# Reading a minibinder's grip on primosomal replication protein N

The surface this binder covers is an exposed stretch of strand and loop on primosomal replication protein N from Sutterellaceae, where charged side chains sit beside prolines and aromatic rings. The 65-residue minibinder meets it with strands and a loop of its own.

Target sequence: MNELVLDGEIIRSEEPRFTPSGLQVFEGILHHSGEVREAGGMRRLNFETLVVAYGEVAAKLYQLPLPARITLKGYITPRSSRTQRLIVYITEFS

Starting binder: GRRLVVKMFEVEINGKTYYYFVAYWQEEGEPPNDLDYEEVLNFRAAGSRAAAIAAFLAELKERLA

Computed backbone of the complex, before any changes:
Amino acid sequence: MNELVLDGEIIRSEEPRFTPSGLQVFEGILHHSGEVREAGGMRRLNFETLVVAYGEVAAKLYQLPLPARITLKGYITPRSSRTQRLIVYITEFS
Amino acid sequence: GRRLVVKMFEVEINGKTYYYFVAYWQEEGEPPNDLDYEEVLNFRAAGSRAAAIAAFLAELKERLA
């Protein structure tokens, strides 16, 4: 299982792109700020991550006036075997 | 070996026509994986079809130089 739910603010998007078969690609930066409860205490979180989406989800993301607050569902993996940098892939959002 | 493949997509957004180009290396005649392919250039231009193609080719030439 590789599934995550994350809320945050899309603060930047790259120029629209298309794959070889014509699938639209969204690339951007999501900023998360929040807190989690762990081991009886609170941990503050503040970070940015690359987010990527394809197809209809990508098209919808490009229509958002930025900055935009969303809650996403997706999965996490490096872009390729050539890097350890994790990217969040958005499969749906609200 | 590999060969350079170029595809162009004509898209209308809010009444305006855009031309999107994808240039990529294709190995051994295999179709590309949309989620993992060897991209050389992804490019967008507006205006006439001829102007968009000329702009793309100029950028591609610089990228391959």

All structures and outcomes here are computed, not measured, with each effect judged by comparing modelled interfaces. Every candidate is built on the working design, the best so far, and compared with it. Residues belong to the binder unless marked as the target's.

## P32I+L35F

What do two hydrophobic swaps in the loop do?

Prediction: The pair is beneficial and becomes the working design. I32 rests against target P20, as the proline did. L35 reached only target Y54, while F35 also meets target L23. The ring's broader nonpolar face may explain the gain, though the changes are not tested separately.

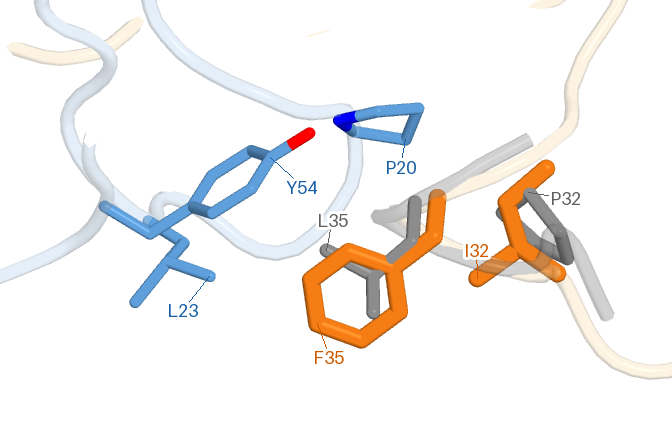
L35F and P32I beside target P20, L23 and Y54, with old side chains gray, new ones orange and target residues blue. Throughout, dashed lines are the polar contacts of just the one model drawn; only those that persist from model to model count as bonds in the text.

## Y24M+F35E

What follows when methionine and glutamate replace two rings?

Prediction: Computed binding goes down, and the candidate has no reliable pose. In the working design, Y24 on the second strand lies against target P20, and F35 against target L23 and Y54. Giving up both rings plausibly costs nonpolar contact.

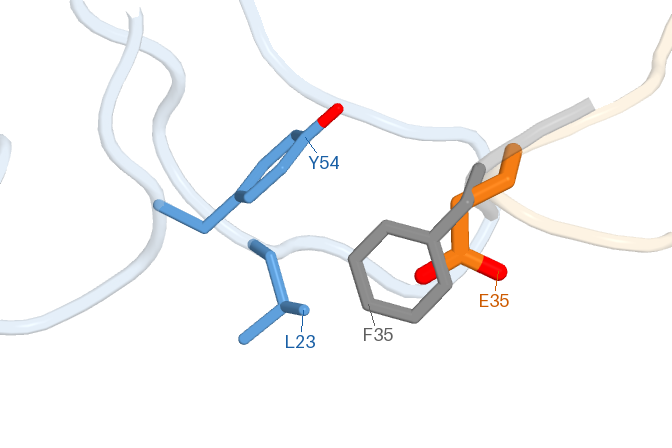
F35E with target L23 and Y54.

## K7R+R44M

How does the binder take changes to two basic strand residues?

Prediction: The result is neutral, so the working design stays. R7 keeps the lysine's hydrogen bond to the backbone of target P20. M44 only grazes target E15, where R44 made a salt bridge, suggesting that this bridge is dispensable here.

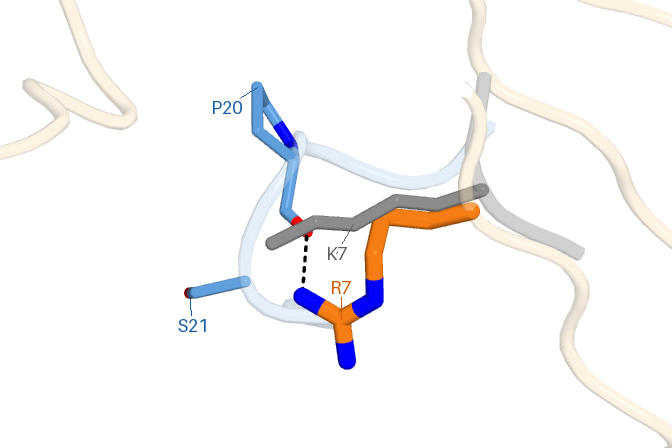
K7R near target P20 and S21.

## F35E+A54E

What about glutamates in the loop and the helix?

Prediction: This pair is deleterious. E35 loses the ring's contacts with target L23 and Y54, while helix position 54 makes no lasting contact before or after. That points to position 35, where a charge probably suits the hydrophobic neighbours poorly.

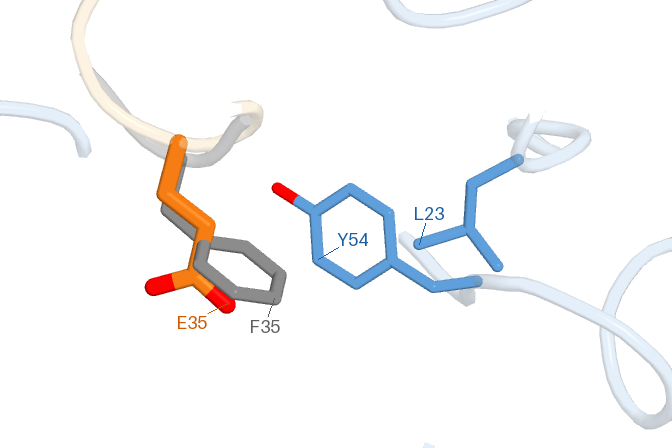
F35E alongside target L23 and Y54.

## F35W+D36Y+Y37L

Can three consecutive loop residues change together?

Prediction: Computed binding falls sharply, and no pose can be trusted. The changes remove F35, the salt bridge from D36 to target R82, and the Y37 ring against target P20. Which loss matters most is unclear.

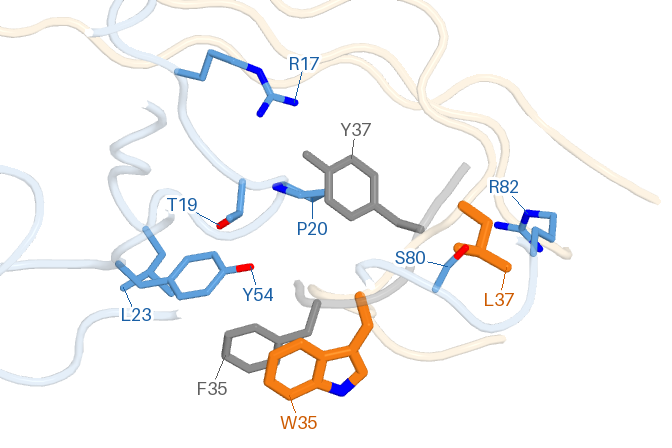
Y37L and F35W, laid onto the earlier design's pose, with target P20, L23, Y54 and R82.

## I32W+Y37W

How do two tryptophans fare in the loop?

Prediction: Computed binding drops. Both still touch target P20, with W32 adding target S21 and W37 adding target T19. However, V22 loses target P20 and F35 loses target L23, so the bulky rings may be displacing their neighbours.

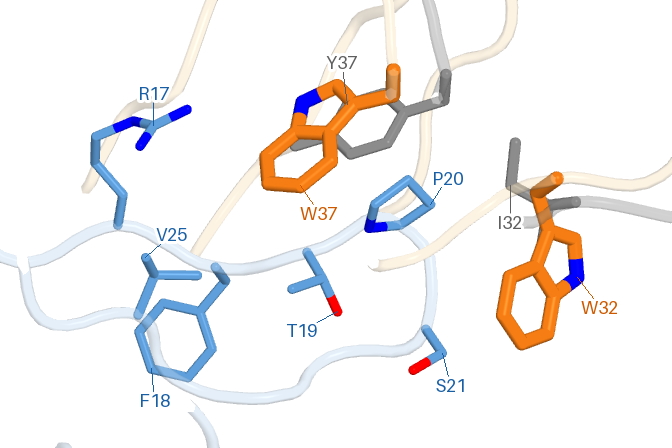
Y37W and I32W around target T19, P20 and S21.

## V11Y+E38D

What comes of a ring on the first strand and a shorter acid in the loop?

Prediction: Computed binding goes up, and both changes are carried forward. V11 touched target F18, whereas Y11 spans target P16 and F18. R44 gains hydrogen bonds to the backbone of target E15 and P16, Y20 moves from target P16 to R17, and V22 loses its contacts. Position 38 stays clear of the target, making the tyrosine the likelier cause.

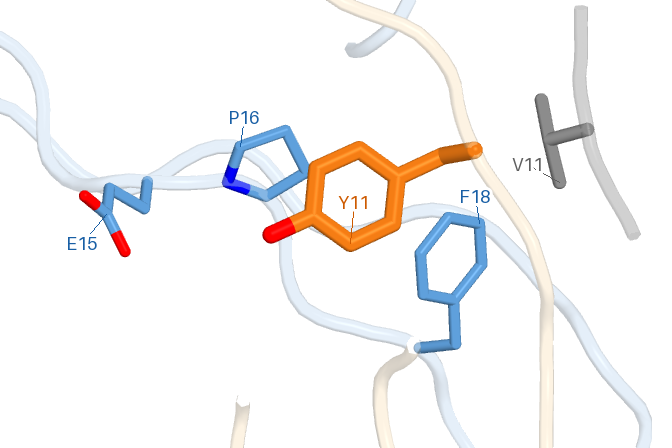
V11Y beside target E15, P16 and F18.

## D34G+A46S

What happens with glycine in the loop and serine on the third strand?

Prediction: The pair is strongly deleterious. D34 hydrogen-bonded to target T19 and S21, but G34 merely brushes target T19 and P20, and F9 loses target S21. The missing bonds may matter, although S46, which makes no stable target contact, could act through the fold.

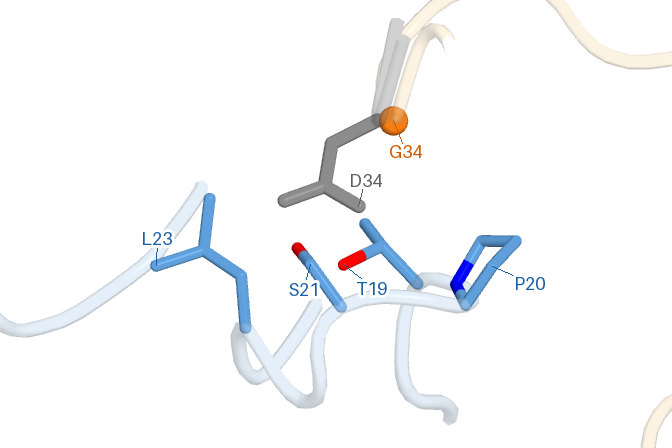
D34G with target T19, P20 and S21.

## Y11A+E39A

What if two side chains are trimmed to alanine?

Prediction: Computed binding goes down steeply. A11 loses target P16 and hardly reaches target F18, while A39 gives up a salt bridge to target R17. The backbone hydrogen bonds made by R44 vanish too. Both nonpolar and charged contacts probably contribute.

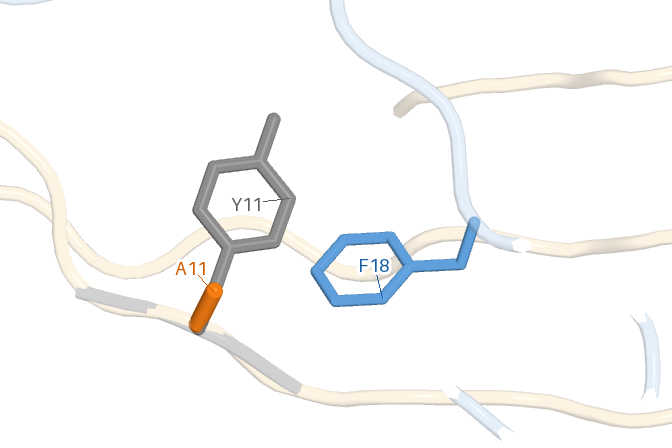
Y11A near target F18, with the old binder laid onto the new pose.

## Y11F+D34H

How do phenylalanine and histidine do at these positions?

Prediction: They are strongly deleterious, leaving the pose uncertain. F11 keeps a ring that could cover target P16 and F18. Histidine is the bigger departure, and may fit poorly where aspartate bonded to target T19 and S21.

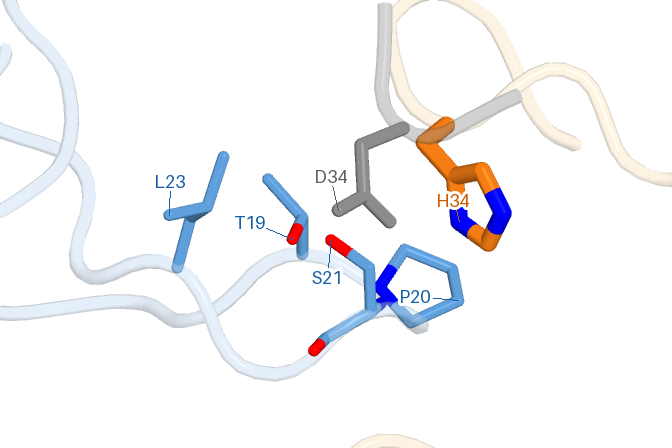
D34H near target T19, P20 and S21.

## D34Y+F35V+R44D

What do two loop changes and a charge reversal bring?

Prediction: Computed binding drops a long way, with no dependable pose. The D34 side chain and F35 ring are gone, and an acid replaces the R44 that paired with target E15. Repulsion there is possible, but the causes cannot be separated.

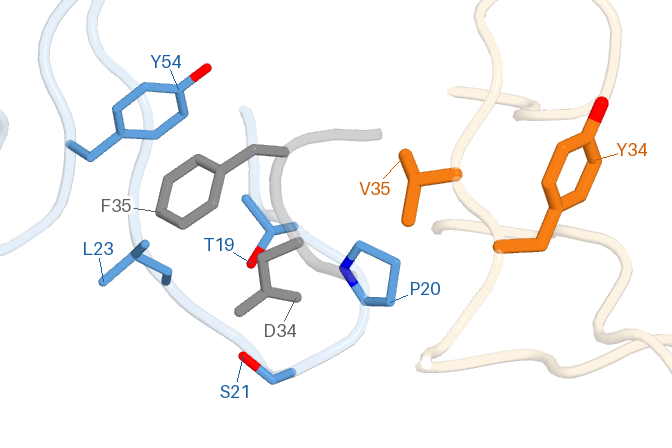
D34Y and F35V, laid onto the earlier design's pose, with target T19, S21, L23 and Y54.

## P31E+D34G+N42E

What does glycine at 34 do alongside two new glutamates?

Prediction: The trio is beneficial and becomes the working design. On the third strand, N42 only skimmed target R17, but E42 forms a salt bridge with it. G34 again gives up the aspartate's hydrogen bonds, and position 31 remains out of contact.

The interface also rearranges. The backbones of E12 and N14 hydrogen-bond to target Q63, and I13 meets target Y62, both in a helix. K7 loses its bond to target P20, and F35 leaves target L23 and Y54. The new contacts apparently outweigh these losses, so D34 looks replaceable in the right setting.

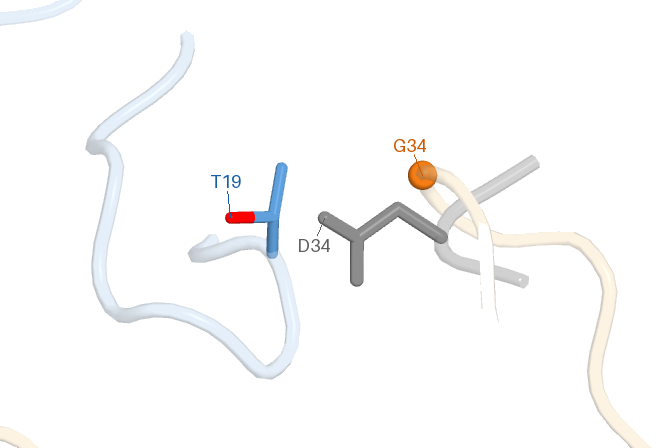
D34G beside target T19, with the old binder laid onto the new pose.

## F9D+E39Q

What happens when one acid is added and another removed?

Prediction: Computed binding falls heavily. F9, on the first strand, covered target F18, P20 and G22, whereas D9 holds no lasting contact. The pose shifts, and N14 loses its bond to the backbone of target Q63. E39 was only grazing target R17, so the lost ring is the likelier cause.

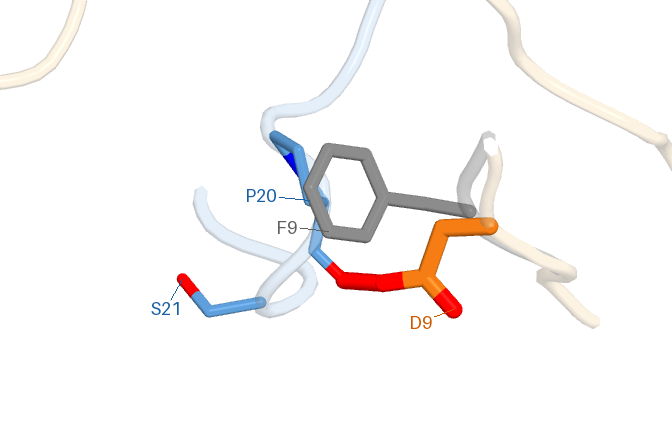
F9D near target P20 and S21, with the old binder laid onto the new pose.

## E42N+A46S

How do two polar changes on the third strand fare?

Prediction: They are strongly deleterious. N42 loses the salt bridge to target R17, and N14 its bond to the backbone of target Q63, though K7 regains target P20. This suggests the charge at 42 matters, but A46S, again out of contact, may share the blame.

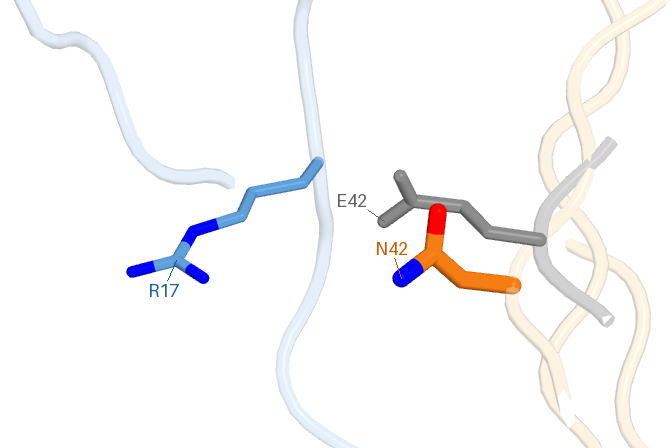
E42N beside target R17.

## G34S+E42Y+R44L

What follows from serine in the loop and uncharged residues on the third strand?

Prediction: Computed binding goes far down. S34 restores hydrogen bonds to target T19 and S21. Y42 trades the salt bridge for packing against target R17 and F18 and a bond to the latter's backbone. L44 still touches target E15 but cannot bond to the backbone of target P16. The pose shifts, pulling Y11 from target P16, E12 from target Q63 and I13 from target Y62. The new bonds apparently cannot compensate.

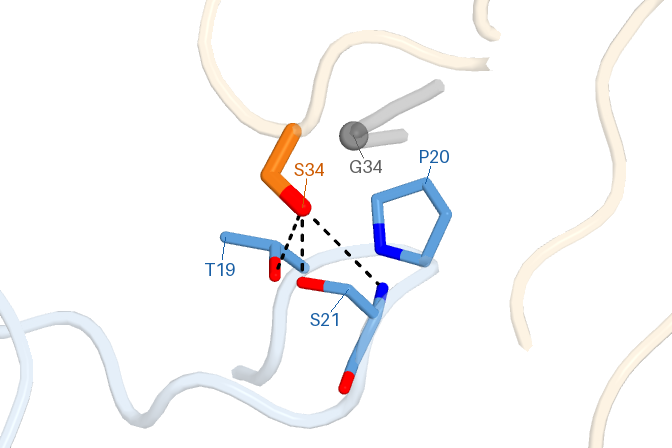
G34S with target T19, P20 and S21.

## F9P+Y24F+E39I

What do three nonpolar replacements do?

Prediction: The set is strongly deleterious and yields no convincing pose. Proline removes the F9 ring from target F18, P20 and G22 and may distort the strand. Y24F keeps its ring and E39 had little contact, so both seem milder changes.

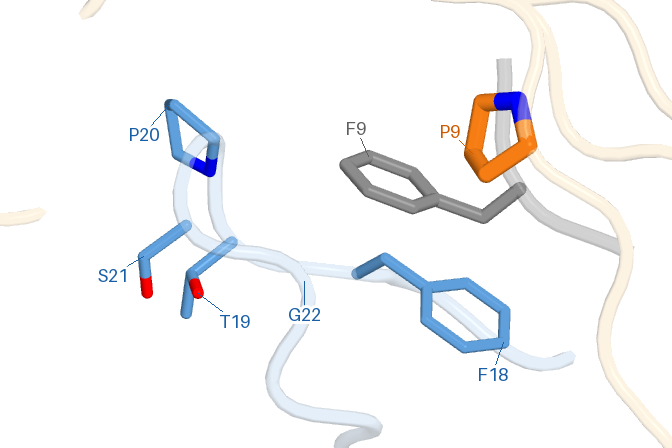
F9P, laid onto the earlier design's pose, with target F18, P20 and G22.

## What this target wants

The best design carries P31E+P32I+D34G+L35F+V11Y+E38D+N42E. Its modelled interface is confident, and its predicted binding is far better than the starting binder's.

Final binder: GRRLVVKMFEYEINGKTYYYFVAYWQEEGEEINGFDYDEVLEFRAAGSRAAAIAAFLAELKERLA

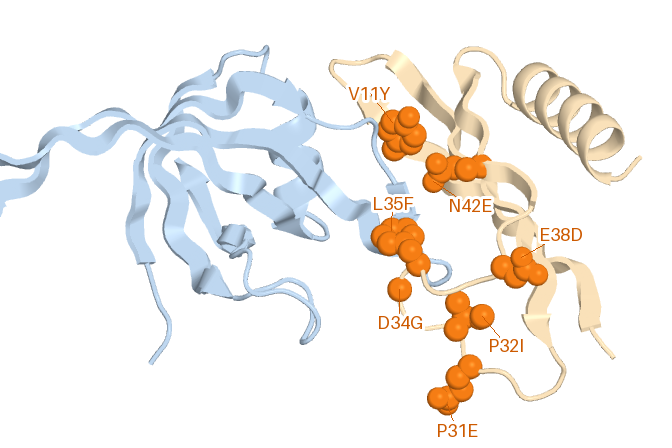
The final complex, with the target pale blue, the binder pale orange and side chains that differ from the start as orange spheres.

The predictions favor aromatic rings around target F18, supplied by F9, Y11, Y20 and F35, the last now lying against target R17, F18, T19 and V25. Target P20 takes nonpolar contact from F9, Y24, I32 and Y37. An acid at 42 complements target R17, while residues 12 to 14 reach target Y62 and Q63 through backbone hydrogen bonds and a hydrophobic side chain at 13. R44 meets target E15 and P16, though methionine was tolerated there in an earlier pose.

The predictions disfavor acids at 9 or 35, proline at 9, alanine at 11, paired tryptophans at 32 and 37, and rings at 34. Position 34 suits aspartate or glycine, depending on its surroundings. Because every candidate combines changes, these preferences for individual positions remain inferences.